Q: Which surface of the target does this nanobody cover?

The target, a bacterial uroporphyrin-III C-methyltransferase: MNEIKIKRIYEQTVLSDGYRILVDRIWPRGLTKEKAKIYSWKKEIAPSTELRCWFGHNSERFPEFVEKYEEELRVNRESYLFKDECEELLLLDNITFVFAAKSLNENNAAVLKRWVFRNINNILL

The starting nanobody: QLQLVESGGGLVQAGGSMRLSCAASRNFNADWVGWHRQAPGKQRELVAKILVGTPDGADSVKGRFTISRDNTKNTVYLQMNSLKVEDTAVYYCAAYDNDTPRAYWGQGTQVTVSS

Structure prediction before any mutation:
């Protein structure tokens, strides 16, 4: 069964990554599009610049970051188009949301994965 | 209405070779094209793909199977070499068409490898 994964964009690519989708607003330093092997860049659903700067990767702010980012996703039409796209891609391959943040579990990709999973499966938040 | 039609399957002896073709009913803009297979009693598995121009294959077939695409003929190929009995399966061509953003599947073609 195909799944949605998250992975730092700097880690080695593997076949099981499937569709590699960059979910950061800002392009990561030191990588070309060809070297990163991304399928698409979905900056329109990344956290707003204001939210990203406020969060600043501060672990103490992560619970509030989750709430604020999920609200941004909820009111953004592009989020639902993205969820529909993910549902179709999962019929063919895995999806890996790639991100630049150093924390593997306290980042925007982790929140987006949870949000997309719930909305594909119609799980109440 | 992209239609994908596989051909080239059939019976082959172990150690042999076979090439599958997947003809598309029209030109299509797809960054993902690939082959899945389903062996009896097994789940469908990805065998090989081309994603954003980069071909790759599953570990179980790496070095033996090669995927390629000829855009002038709207055709995707799977060259299968050094076939094993374990390669016996129905092989499905698939693509994600960027212009009508959805997945498309062929009907499947049977490949049977006899010892």
């Amino acid at each position: 069964m195909n799944e949605i994964k998250i992975k730092r964009i700097y880690e080695q690519t593997v076949l099981s990554d499937g569709y590699r989708i960059l979910v950061d607003r800002i392009w990561p330093r030191g990588l070309t599009k060809e070297k990163a092997k991304i399928y698409s860049w979905k900056k329109e659903i990344a956290p707003s610049t204001e939210l990203r700067c406020w969060f600043g990767h501060n672990s103490e702010r992560f619970p509030e970051f989750v709430e604020k980012y999920e609200e941004e996703l909820r009111v953004n039409r592009e989020s639902y188009l993205f969820k529909d796209e993910c549902e179709e891609l999962l019929l063919l391959d895995n999806i890996t949301f790639v991100f630049a943040a150093k924390s593997l579990n306290e980042n925007n990709a982790a929140v987006l994965k949870r949000w997309v999973f719930r909305n594909i499966n119609n799980i109440l938040l | 209405q992209l239609q994908l039609v596989e051909s080239g399957g059939g019976l082959v002896q172990a150690g042999g070779s076979m090439r599958l073709s997947c003809a598309a009913s029209r030109n299509f803009n797809a960054d993902w094209v690939g082959w899945h297979r389903q062996a009896p009693g097994k789940q469908r598995e990805l065998v090989a793909k081309i994603l954003v121009g980069t071909p790759d294959g599953a570990d179980s077939v790496k070095g033996r199977f090669t995927i390629s695409r000829d855009n002038t003929k709207n055709t995707v190929y799977l060259q299968m070499n050094s076939l094993k009995v374990e390669d016996t399966a129905v092989y499905y061509c698939a693509a994600y068409d960027n212009d009508t953003p959805r997945a498309y599947w062929g009907q499947g073609t049977q490949v049977t490898v006899s010892s």

A: It covers the target's helical residues Glu88, Leu89, Leu91 and Leu92 and the following loop residue Asp93, along with helical Leu15, strand residue Tyr19 and loop residue Tyr39. Numbering is sequential along each chain, with no antibody scheme. The structures and binding effects may be plausible, but all are computed rather than measured.

Q: What does A58V+R102E do to the starting binder?

A: The pair is predicted to be severely damaging. Binder Ala58 in CDR2 only grazes target Leu15, as Arg102 in CDR3 does target Glu88. The variant has no reliable pose, and neither replacement can be blamed alone.

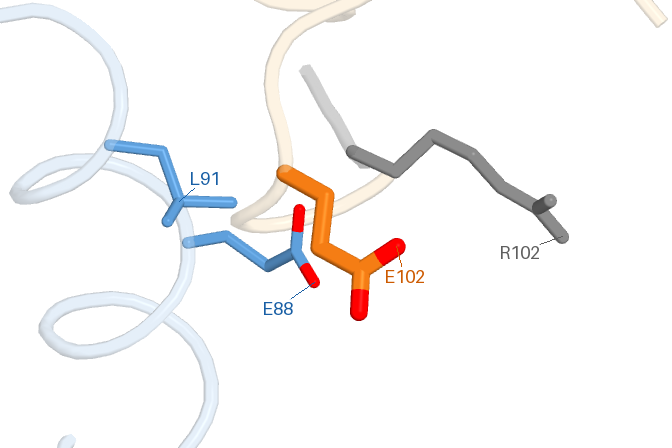
R102E overlaid on the earlier pose near target Glu88 and Leu91, with the old side chain gray, the new one orange and target residues blue. Only one of the repeated predictions is pictured each time, with dashes for its possible hydrogen bonds; the text goes by what most predictions agree on, which may be fewer bonds.

Q: What about T54S+N98D?

A: This step is predicted to be deleterious. Binder Thr54 and Asn98 lie at the rim, brushing target Lys37 and Tyr39 respectively. Such faint contacts do not explain why the variant cannot be placed with confidence.

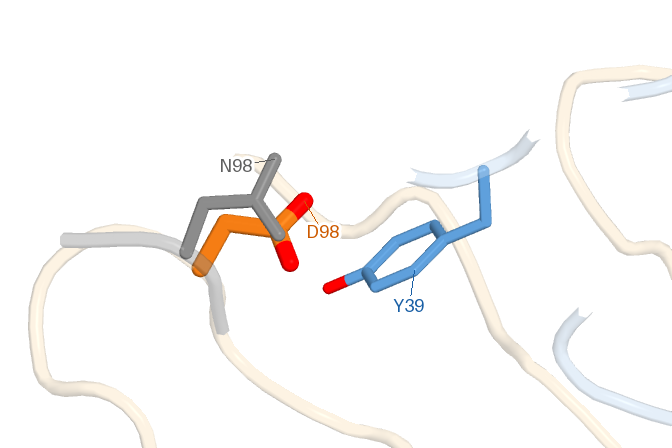
N98D beside target Tyr39.

Q: And K49R?

A: It is predicted to be beneficial, and the variant becomes the current lead. Like lysine, this CDR2 arginine lies against target Leu15, hydrogen-bonds to its backbone and forms a salt bridge with target Asp93. Its broader charged group may span these partners more comfortably. Binder Tyr96 also gains contact with target Glu88.

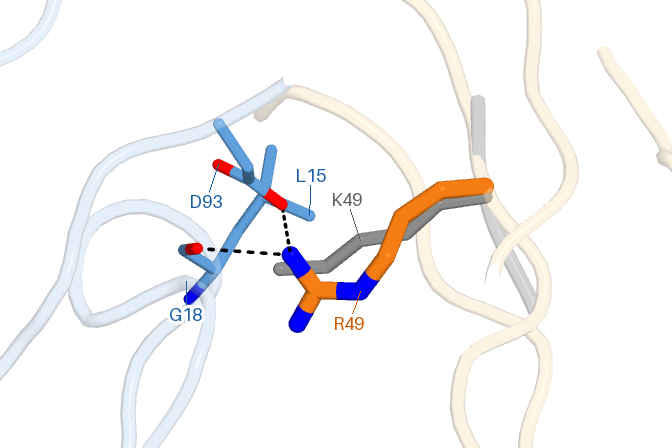
K49R with target Leu15, Gly18 and Asp93.

Q: How does A58L+A103E compare with that lead?

A: It is predicted to be strongly deleterious, leaving no dependable pose. Binder Ala58 is peripheral, but Ala103 nestles against target Leu91 and Leu92 while its backbone hydrogen-bonds to target Glu88. Glutamate could crowd the leucines and repel the acid, although its effect is not isolated.

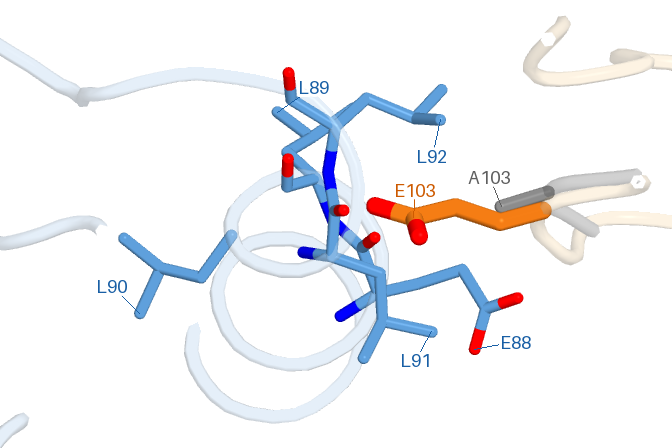
A103E overlaid on the earlier pose, alongside target Glu88 through Leu92.

Q: What happens with R49S?

A: Serine is predicted to be very damaging. No convincing complex emerges, plausibly because a short, uncharged side chain can neither pair with target Asp93 nor cover target Leu15 as arginine does.

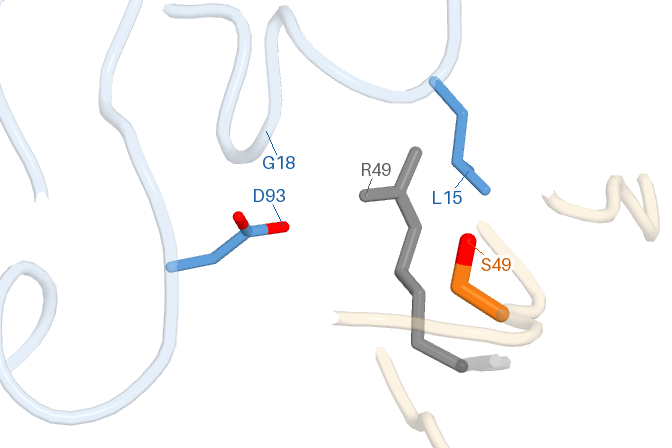
R49S with target Leu15, Gly18 and Asp93.

Q: How does V52L fare?

A: This replacement is predicted to be advantageous, and it joins K49R in the current lead. Both side chains rest on target Tyr39 from CDR2. Leucine's longer reach may fit the aromatic ring better.

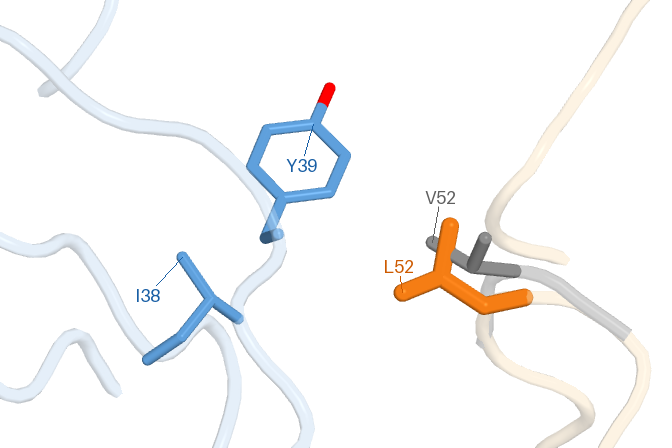
V52L next to target Ile38 and Tyr39.

Q: What does R102S do?

A: It is predicted to be deleterious. Serine, like arginine, only skims target Glu88, so the contacts offer little explanation. Losing a positive charge near that acid might matter.

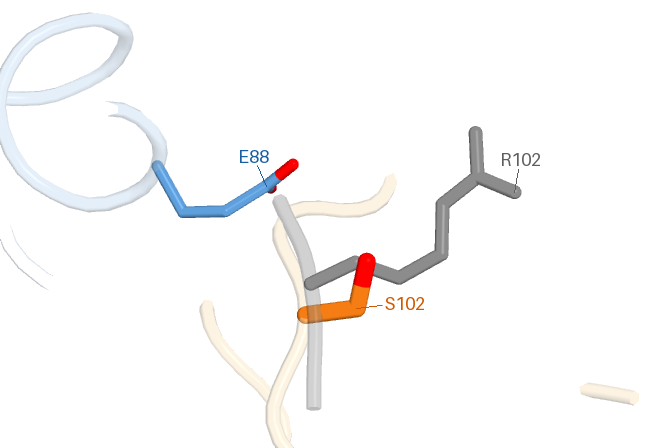
R102S near target Glu88.

Q: And L51D+D56L?

A: Together they are predicted to be highly damaging, and the pose becomes uncertain. In the current lead, binder Leu51 sits against target Tyr19 and Asp56 against target Leu15. Burying a carboxylate beside the tyrosine could be costly, but either replacement may contribute.

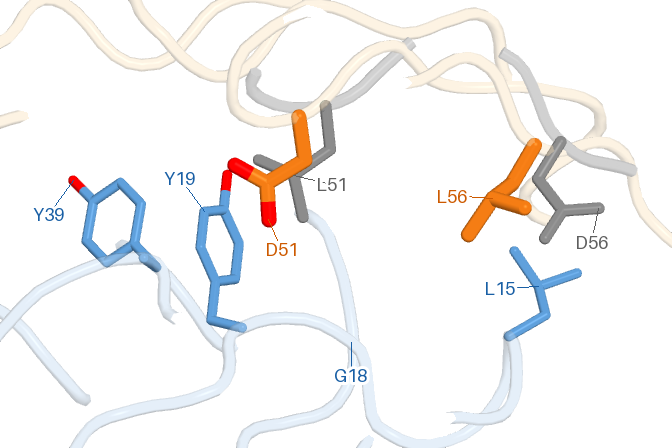
L51D+D56L among target Leu15, Gly18, Tyr19 and Tyr39.

Q: What comes of P55T+Y96R?

A: The combination is predicted to be deleterious. Binder position 55 has no stable target contact either way. In CDR3, Arg96 keeps the tyrosine's contacts with target Leu89 and Leu92, loses Glu88 and hydrogen-bonds to Tyr39. Binder Asp31 also gains packing and a hydrogen bond with target Tyr39. These additions may not repay the loss of an aromatic ring, or of proline's rigidity.

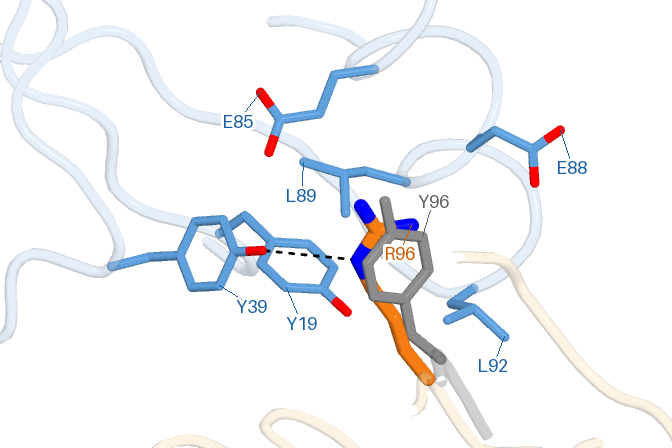
Y96R with target Tyr39, Glu88, Leu89 and Leu92.

Q: What about N98S?

A: This is predicted to be damaging. The binder loses its light touch on target Tyr39 from position 98, though Asp31 settles against that ring. Binder Gln43 also loses a hydrogen bond to the backbone of target Met1, so the cause may be indirect.

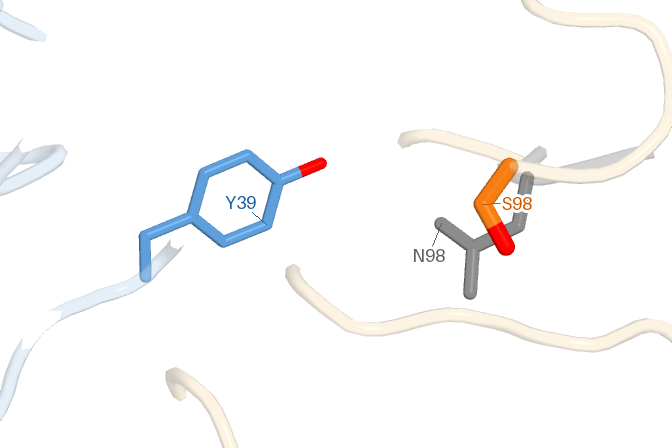
N98S beside target Tyr39.

Q: And Y96F?

A: Phenylalanine is predicted to be neutral, and the current lead keeps tyrosine. Both rings lie against target Glu88, Leu89 and Leu92, suggesting that the hydroxyl adds little.

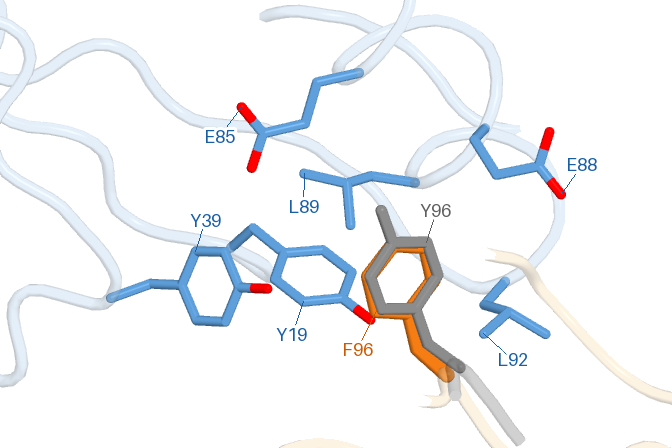
Y96F with target Glu88, Leu89 and Leu92.

Q: What is the effect of R102Y?

A: It is predicted to be strongly deleterious, with no trustworthy pose. Like serine, tyrosine removes the positive charge near target Glu88, and its rigid bulk may add a further cost. Arginine's marginal contact does not itself account for so large an effect.

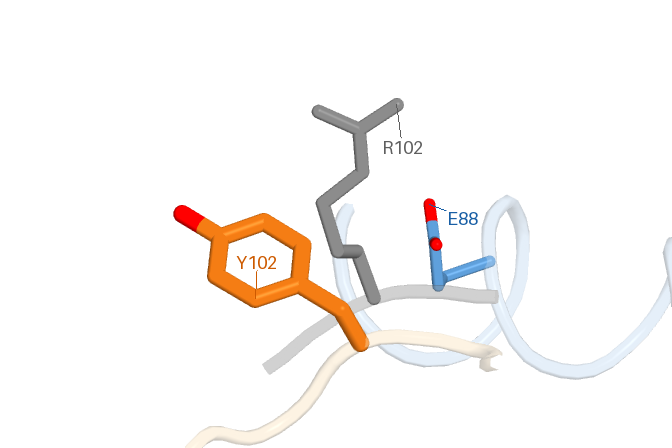
R102Y near target Glu88.

Q: How about L51D+R102K?

A: This step is predicted to be severely damaging, again without a settled pose. Lysine preserves the charge near target Glu88, while aspartate replaces the hydrophobic contact with target Tyr19. Both pairs containing L51D fare badly, which casts suspicion on it without isolating it.

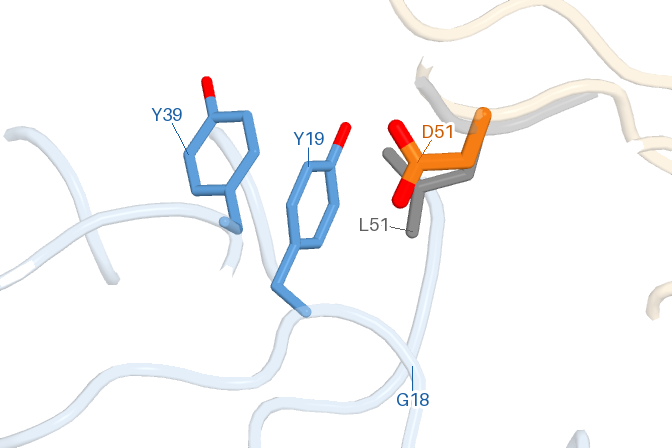
L51D overlaid on the earlier pose, with target Gly18, Tyr19 and Tyr39.

Q: What does D31S+A94V give?

A: The pair is predicted to be highly deleterious. In the current lead, binder Asp31 and Ala94 scarcely reach target Tyr39 and Leu92, respectively. Their replacements pack against those residues, Ser31 hydrogen-bonds to target Tyr19, and binder Leu51 meets target Gly18. Only the bond from binder Gln43 to target Met1 is lost, so the contacts explain the size of the drop poorly.

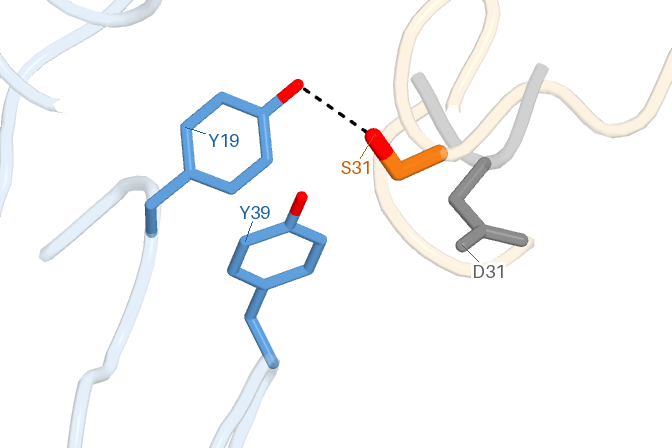
D31S with target Tyr19 and Tyr39.

Q: And R49G?

A: Glycine is predicted to be very damaging, and the binder cannot be placed reliably. With no side chain, it has nothing to replace arginine's salt bridge to target Asp93 or its packing against Leu15.

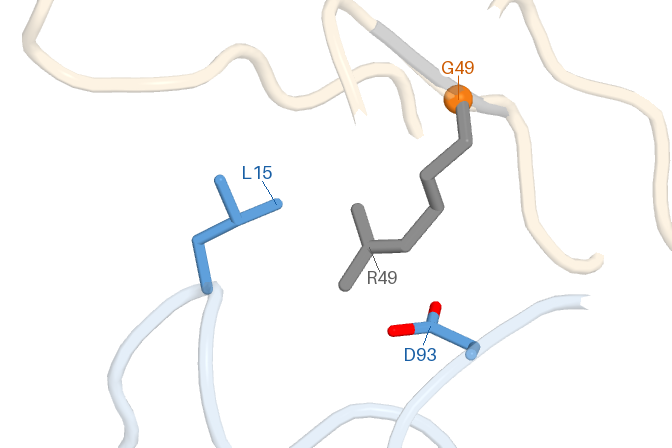
R49G overlaid on the earlier pose, with target Leu15 and Asp93.

Q: What happens with L51Y+G57E?

A: This pair is predicted to be strongly beneficial, and both replacements enter the current lead. Where leucine meets only target Tyr19, binder Tyr51 also lies against Lys37 and Tyr39, and hydrogen-bonds to the target backbone at Arg20, Lys37 and Tyr39. Nearby, binder Asp31 gains packing with target Tyr39, while Leu52 contacts target Lys37 and Thr54 hydrogen-bonds to it. Binder Glu57, like glycine, just brushes target Leu15. A ring that extends the packing and carries a hydroxyl toward backbone groups is the likelier explanation, but the two effects are not separated.

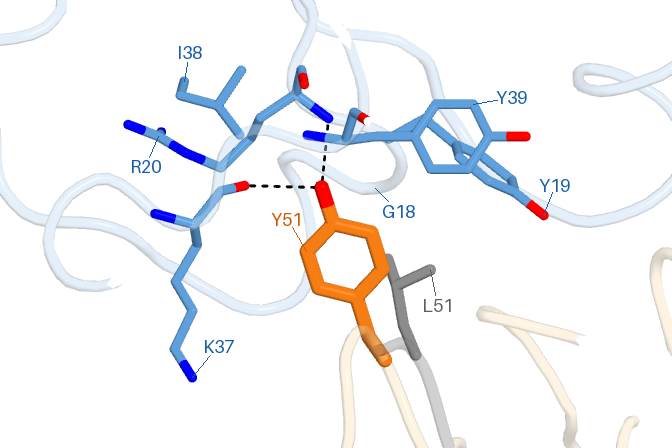
L51Y among target Tyr19, Arg20, Lys37 and Tyr39.

Q: How does Y51I+E57Y fare?

A: It is predicted to be severely deleterious. Binder Ile51 retains only the packing with target Tyr39, and position 57 still hardly reaches target Leu15. Binder Leu52 and Thr54 lose their hold on target Lys37, and His36 its packing with target Leu92. This fits an anchoring role for Tyr51, though again two positions change.

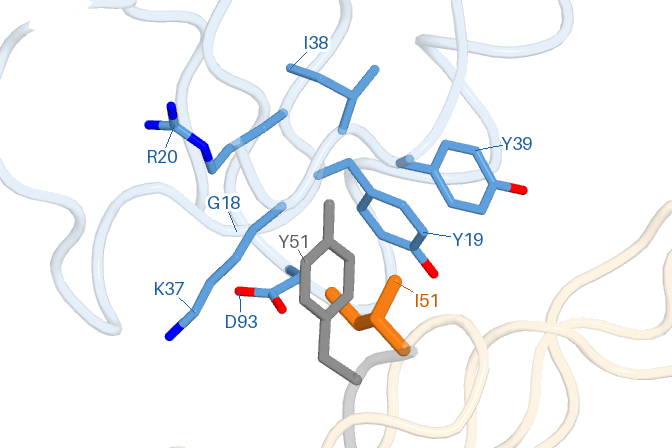
Y51I among target Tyr19, Arg20, Lys37 and Tyr39.

Q: And R49W?

A: Tryptophan is predicted to be highly damaging, with no credible pose. It could in principle cover target Leu15, but cannot form arginine's salt bridge with Asp93. Since small and large uncharged residues all fare badly here, charge seems to matter more than bulk.

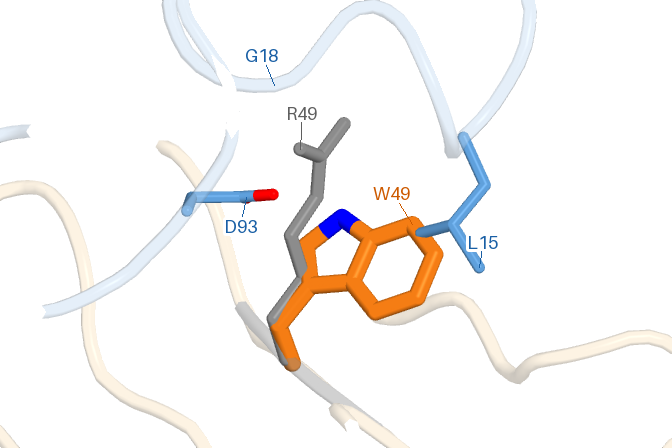
R49W overlaid on the earlier pose, with target Leu15, Gly18 and Asp93.

Q: Which design ranks highest overall?

A: The one carrying K49R+L51Y+V52L+G57E. It is predicted to be strongly advantageous over the start, and its interface is modelled with confidence.

Its sequence: QLQLVESGGGLVQAGGSMRLSCAASRNFNADWVGWHRQAPGKQRELVARIYLGTPDEADSVKGRFTISRDNTKNTVYLQMNSLKVEDTAVYYCAAYDNDTPRAYWGQGTQVTVSS

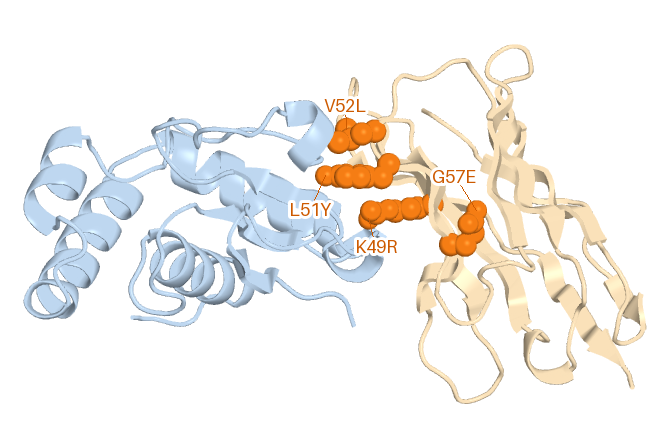
The whole final complex, with the target pale blue, the binder pale orange and side chains that differ from the start as orange spheres.

Q: What does this target want from a binder?

A: In CDR2, the predictions favor a positive residue at 49, preferably arginine, to pair with target Asp93 beside Leu15. They favor tyrosine at 51, seen only together with Glu57, to pack among target Tyr19, Lys37 and Tyr39 and bond to the backbone, and leucine over valine at 52.

On the helical side, either tyrosine or phenylalanine at binder position 96 covers target Glu88, Leu89 and Leu92. Binder Trp32, His36, Ala103 and Trp105 also surround target Leu92, though none is varied alone. At the rim, the predictions favor keeping binder Asn98 and Arg102 despite their faint contacts.

They disfavor uncharged residues at binder positions 49 and 102 and, on the weaker evidence of paired replacements, acids at 51 or 103 and arginine at 96. Extra contacts alone do not ensure better predicted binding.